The target was the HCP-like protein from Diversispora epigaea, possibly a single domain of it.

Target sequence: MENKNKTINIEEEEFSEGGSSDGQYNLGCCYENGLGTTKDEGKAFQWYLKSAEGGNLKGQFKLGTFYFSGIGIIKDEEKAIQYYMKSAEGGHLNGQFFLGCCYHYGIGTIENEEKAFQWYLKSAEGGSQLG

Starting nanobody, numbered sequentially along the chain: QVQLVESGGGLVQAGGSLRLSCAASESILSFSAMGWFRQAPGPEREFVATILLRNDNTYYRNSVKGRFTISRDNAKNTVYLQMNNMKPEDTAVYYCAAGSSYYPLVQEEFDYWGQGTQVTVSS

In silico complex, binder last:
């Protein structure tokens, strides 16, 4: 039991401590989808939080979605838009699009068509440059 | 094969009410989200109201908050949109949607769509 717990802790520590925020994001995905482990949305949230704090744009986007949906954490639309904004400002295309939607429909913020358009345009220009 | 069938559309005077129904061909509990989008002449399809079926969290575009209410009946595999105090700008084809995403504002996150039902609000 203790050796098994030590092995598990070492692997999680290496994955979280020695790995990149991408590795933390991937572990969040595993818990969210039950890949190689039992599905656990609370743990998925915690790993996405670590990834987001490390600057990972996908982690920030996922954290926004967890706060938006109330899956794995209590729903909080204001925090959701804050994390979508971090992701969007970093250039994450879906983060930019979803932030545009938040302004467009007044989700977690006062409706603002001008800001929605600006973020939709940024998302579209980024996709065009990538494609 | 999942089928979604809308009903309850039609013509209504401004200030009136309609209730849309969306019956699914299988248990709605198999989806993460269901809801309603609409398409006015010309513009793209836009989010109206959605519900997350796991926790009953609901989401409304700001212009319909307080006027529209989304609800569900699991036993009938049906989602409803009660539309009160309707305005001419609510005129559109309304589409029922179902999917497995936790972000129920974006049409690309929905896998299944109804054929749409016309709602026309006369001034």

All structures and statements about binding here came from computation, and none was measured in an experiment.

The first variant combined Y102N and P104L in the binder's CDR3, and predicted affinity decreased relative to the starting design. Tyr102 had hydrogen-bonded to target Glu41 and packed against target Ser69 and Ile71, while Pro104 had rested on target Phe68. The variant could not be placed reliably, and neither mutation could be blamed separately. The starting design remained the template, meaning the best design so far, on which each new variant was built.

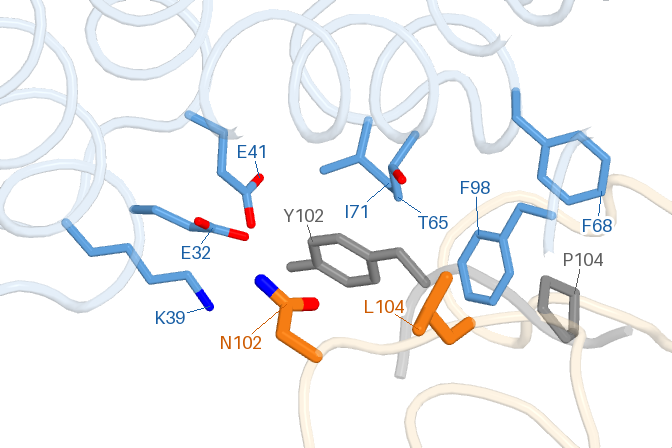
Y102N and P104L laid onto the earlier design's pose near target Glu41, Phe68 and Ile71, with old side chains gray, new ones orange and target residues blue. Throughout, dashed lines are the polar contacts of just the one model drawn; the discussion ignores those that don't recur across predictions.

L52R, in CDR2, was disfavored by the calculation. Binder Leu52 had lain against target Ser69, and with arginine there the docking became uncertain. A long, charged side chain may have been hard to accommodate where a compact, nonpolar one had fitted.

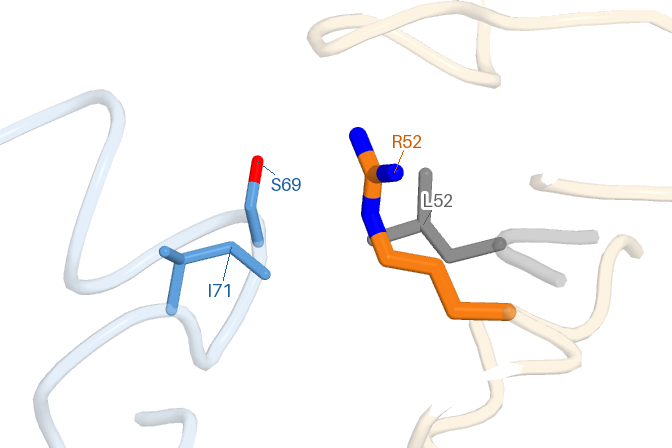
L52R beside target Ser69 and Ile71.

With Y59S, also in CDR2, predicted affinity was essentially unchanged. Binder Tyr59 had packed on target Phe68 and Lys75 and hydrogen-bonded to the Phe68 backbone. Serine still touched Phe68 and hydrogen-bonded to Lys75. Elsewhere, binder Lys65 gained a salt bridge to target Glu77, and binder Tyr103 exchanged target Phe68 and Tyr84 for Phe61 and Thr65. Gains and losses apparently balanced, and the template stayed.

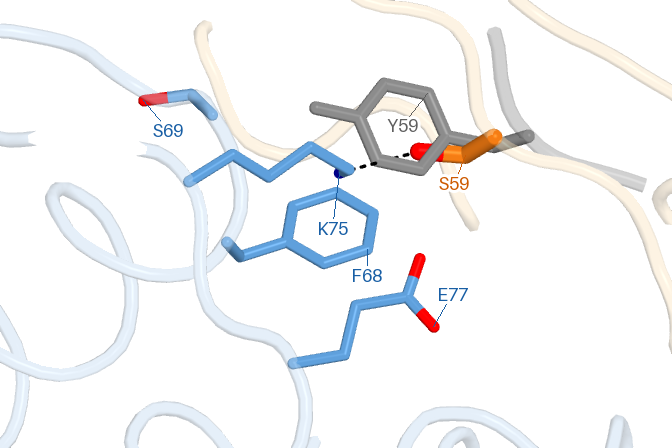
Y59S with target Phe68, Ser69, Lys75 and Glu77.

The CDR2 mutation L53W came out behind in the prediction. Binder Leu53 had made no lasting contact with the target, yet tryptophan left the complex without a dependable pose. The contacts offered no explanation.

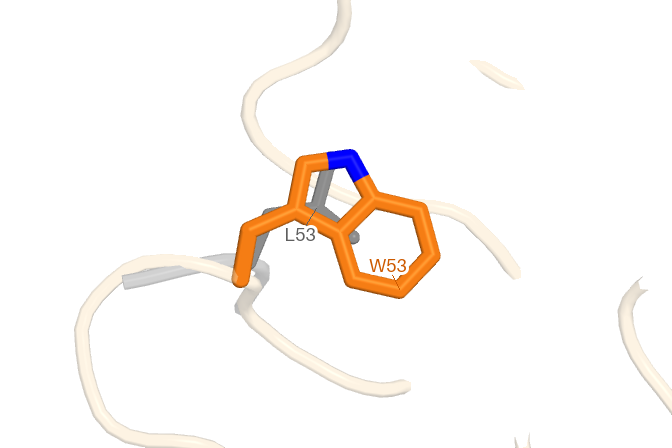
L53W, with no target residue close enough to draw.

Pairing S32N in CDR1 with L52R decreased predicted affinity. Binder Ser32 had no regular partner on the target, whereas Leu52 had touched target Ser69. The pose was again uncertain, as with L52R alone, so little could be learned about the asparagine.

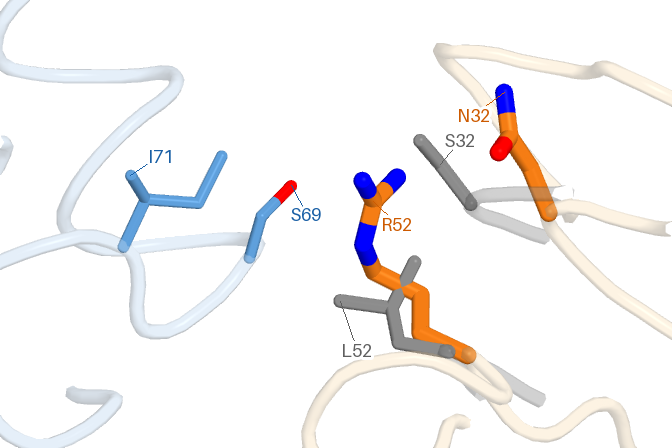
L52R and S32N, with target Ser69 and Ile71.

The calculation disfavored Y102D. No convincing complex emerged once the binder lost the tyrosine that had reached target Glu41, Ser69 and Ile71. Aspartate lacks a ring for packing, and its negative charge would plausibly be repelled by Glu41.

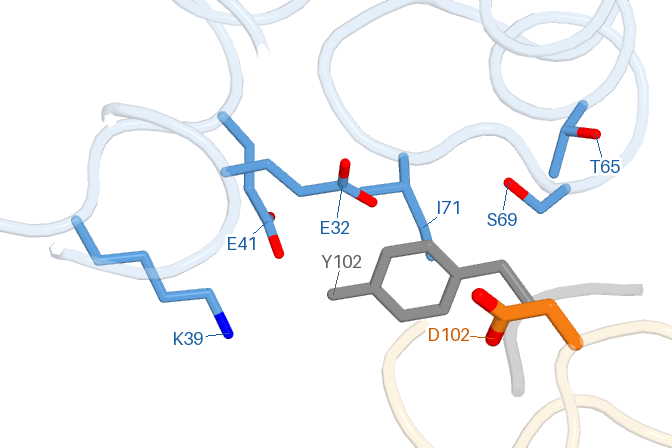
Y102D among target Glu32, Lys39, Glu41, Ser69 and Ile71.

E109Y, in CDR3, increased predicted affinity. Binder Glu109 had only grazed target Phe98, but tyrosine packed against it, and an aromatic ring probably suited that nonpolar surface better than a carboxylate. Binder Tyr103 also moved from target Phe68 and Tyr84 to Phe61 and Thr65. This variant became the template.

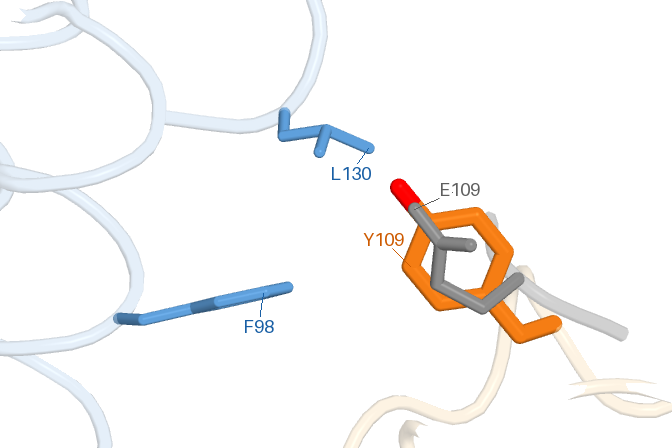
E109Y beside target Phe98 and Leu130.

Q107A, in the same loop, came out ahead in the prediction and was carried forward. Neither glutamine nor alanine at this binder position touched the target consistently, so direct contacts did not account for the gain.

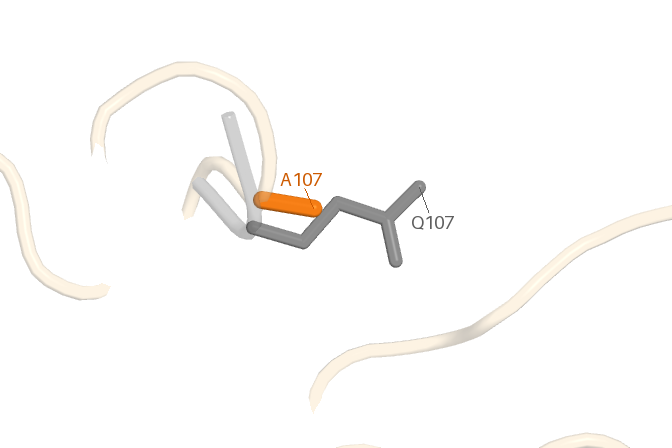
Q107A, with no target residue near enough to show.

Combining L52R with the reversion Y109E sharply decreased predicted affinity. In the template, binder Leu52 had met target Ser69, and binder Tyr109 had packed on target Phe98 and Leu130. With charged residues at both sites, no trustworthy pose was found.

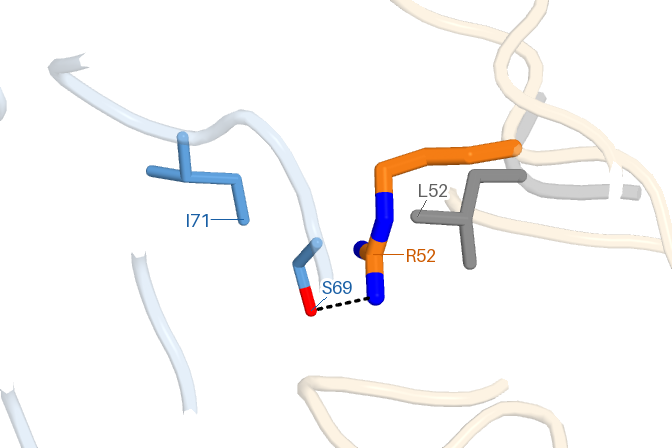
L52R near target Ser69 and Ile71.

Y109E on its own was disfavored by the calculation, though less severely. The binder's glutamate merely brushed target Leu130 and lost the packing on Phe98. A new salt bridge from binder Arg61 to target Glu111 evidently did not compensate, and Tyr109 was retained.

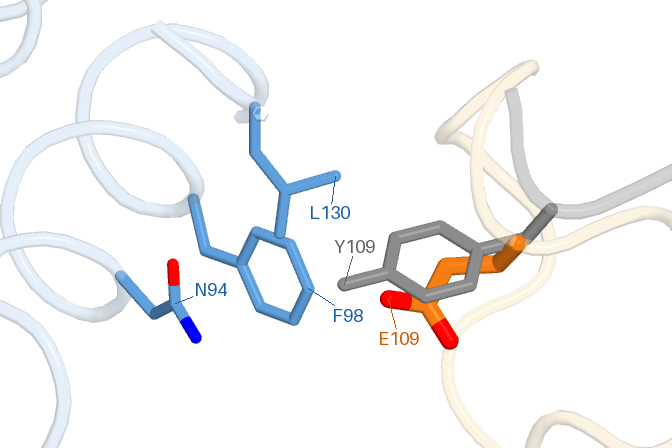
Y109E with target Asn94, Phe98 and Leu130.

L29S in CDR1 together with P104L was favored by the calculation. Binder position 29 had no stable target contact before or after, while Leu104 packed on target Phe68 as proline had. Binder Leu52 gained contact with target Ile71. Three contacts disappeared: binder Phe47's backbone hydrogen bond to target Tyr105, binder Tyr103's packing on target Thr65, and binder Glu108's on target Leu130. Leucine may have fitted Phe68 better, but the credit could not be divided. Both mutations entered the template.

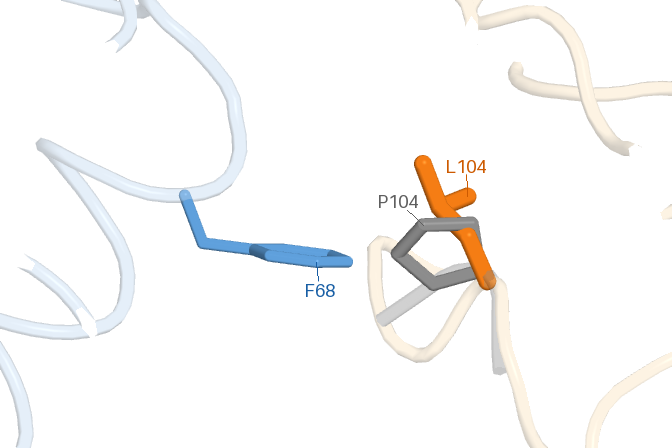
P104L next to target Phe68.

Predicted affinity decreased with R54S in CDR2. Binder Arg54 had formed a salt bridge with target Glu41, despite lying near the positive charge of target Lys39. Serine made no persistent contact, suggesting that the salt bridge had been worth more than the repulsion cost.

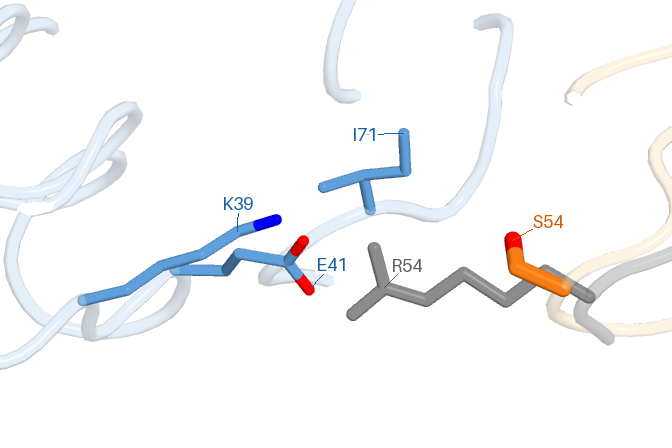
R54S with target Lys39, Glu41 and Ile71.

Y102N, this time alone, came out behind in the prediction. In this template binder Tyr102 had packed on target Ile71, whereas asparagine only skimmed Ile71 and Phe68. Along with the aspartate result, this suggested that a short, polar side chain could not stand in for the ring.

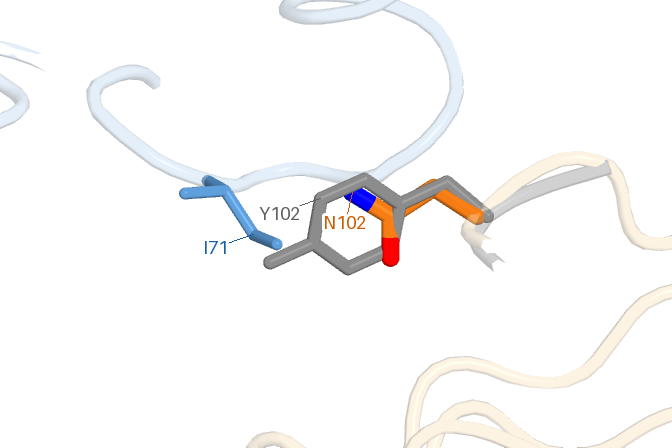
Y102N beside target Ile71.

The pair Y102M and L104G was strongly disfavored by the calculation. The binder's methionine packed on target Thr65 and Ser69 instead of Ile71, and glycine hardly reached target Phe68. Binder Leu52 also lost its contact with Ile71. Reduced nonpolar packing and a more flexible loop could both have contributed, though the two mutations were not separated.

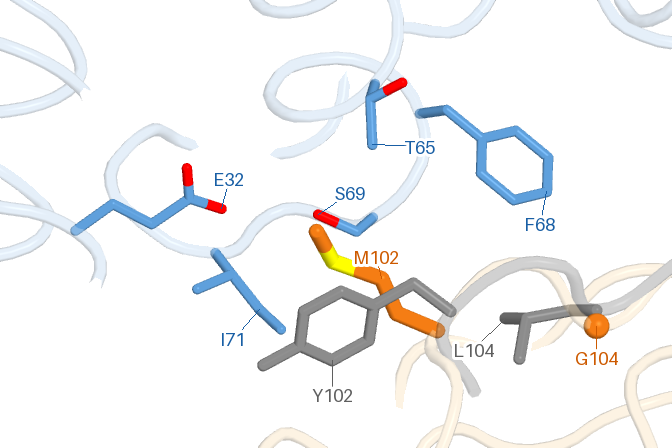
Y102M and L104G among target Thr65, Phe68, Ser69 and Ile71.

T58I, in CDR2, came out far behind in the prediction, with no reliable pose. Binder Thr58 had hydrogen-bonded to target Lys75 through its backbone, which isoleucine could also do in principle. The contacts therefore did not explain the drop, although a change in local conformation was one possibility.

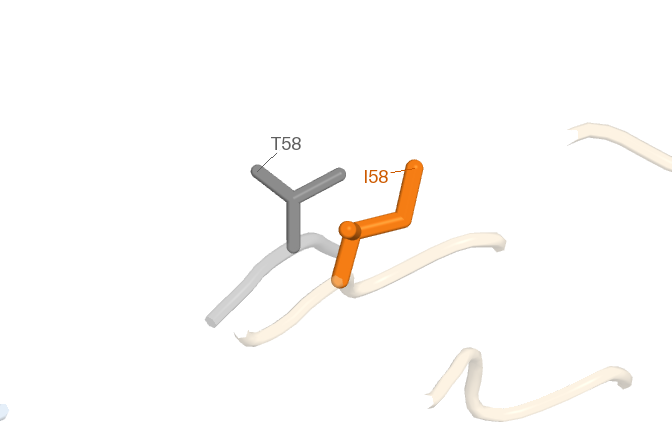
T58I, with no target residue within drawing range.

Y59I with Y109Q produced a large decrease in predicted affinity. Binder Tyr59 had hydrogen-bonded to the backbone of target Phe68 and Ser69 and packed on Phe68 and Lys75, while binder Tyr109 had no steady contact in this template. The variant's placement was uncertain. Isoleucine lacks the hydroxyl that tyrosine and serine share, which may have mattered, but so may the loss of Tyr109.

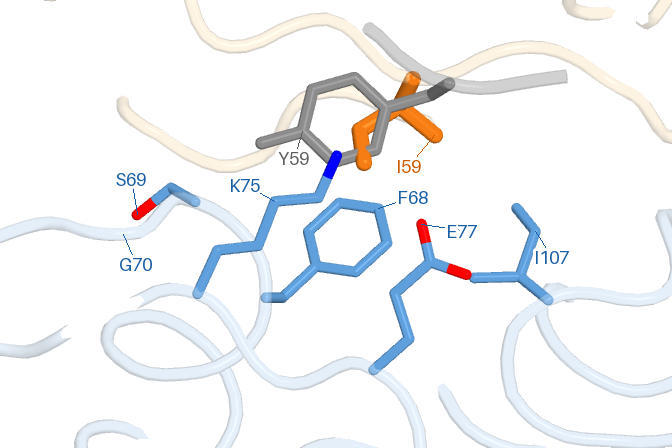
Y59I near target Phe68, Ser69, Lys75 and Glu77.

The calculation heavily disfavored L52F combined with Y102A. Binder Leu52 had packed on target Ser69 and Ile71, and binder Tyr102 on Ile71 as well. No credible pose remained, perhaps because phenylalanine crowded this patch, because alanine left it uncovered, or both.

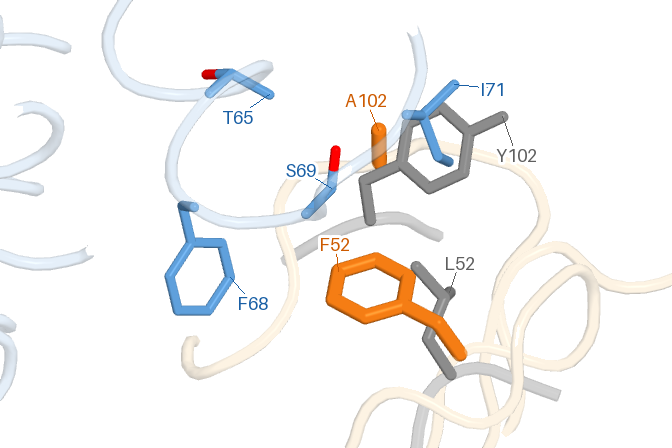
L52F and Y102A around target Thr65, Phe68, Ser69 and Ile71.

Y59S, tried on the current template, increased predicted affinity and was kept. Serine again touched target Phe68 and hydrogen-bonded to target Lys75, replacing the tyrosine's backbone hydrogen bonds to Phe68 and Ser69. In the binder's framework, Glu46 gained a hydrogen bond to target His104 and packing on target Tyr105, and Phe47 recovered its backbone hydrogen bond to Tyr105. Binder Asn55 and Thr58 lost their hydrogen bonds to target Ser69 and Lys75, respectively. The smaller side chain may have let the framework settle closer. Since Y59S had earlier been neutral, its value seemed to depend on the surrounding sequence.

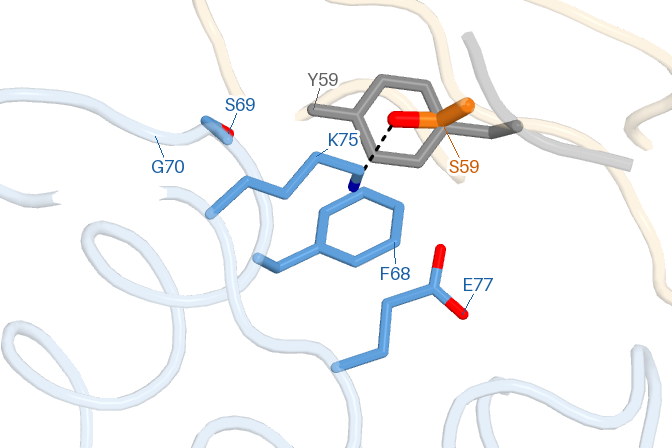
Y59S with target Phe68, Ser69, Gly70, Lys75 and Glu77.

That variant was the best overall. It carried L29S, Y59S, P104L, Q107A and E109Y, had a confidently modelled interface, and came out far ahead of the starting design in the prediction.

Final sequence: QVQLVESGGGLVQAGGSLRLSCAASESISSFSAMGWFRQAPGPEREFVATILLRNDNTSYRNSVKGRFTISRDNAKNTVYLQMNNMKPEDTAVYYCAAGSSYYLLVAEYFDYWGQGTQVTVSS

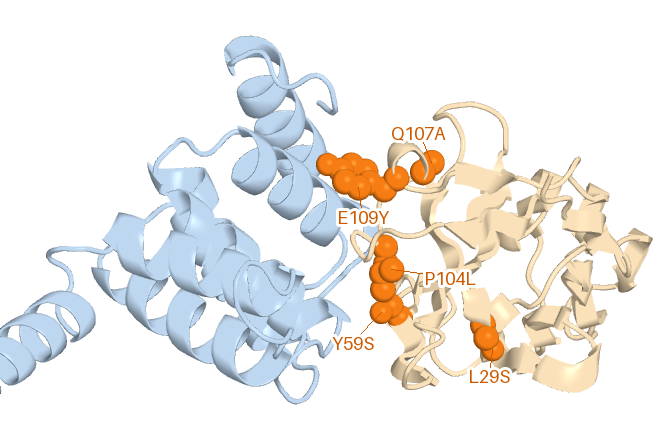
The final complex, with the target pale blue, the binder pale orange and side chains that differ from the start as orange spheres.

Taken together, the predictions favored a CDR3 rich in aromatic and nonpolar side chains on this target. Tyrosine was preferred at binder position 102, where it finally packed on target Thr65, Phe66 and Ile71 and hydrogen-bonded to Glu32 and Lys62. Tyrosine was also preferred to glutamate at 109, near target Phe98 and Leu130. Between them, binder Tyr103, Leu104, Leu105 and Val106 covered target Phe61, Phe68, Phe97 and Phe98, although of these only position 104 was varied.

In CDR2, the calculation favored leucine at 52 against target Ser69, arginine at 54 for target Glu41, threonine at 58, and ultimately a small hydroxyl side chain at 59 for target Lys75. The binder's framework added contacts around target His104 and Tyr105, plus salt bridges to target Glu77 and Glu111. The predictions argued against arginine at binder position 52, tryptophan at 53, serine at 54, isoleucine at 58, short polar residues at 102 and glutamate at 109. Glycine at 104, isoleucine at 59 and phenylalanine at 52 were also suspect, but each was tested only alongside another mutation.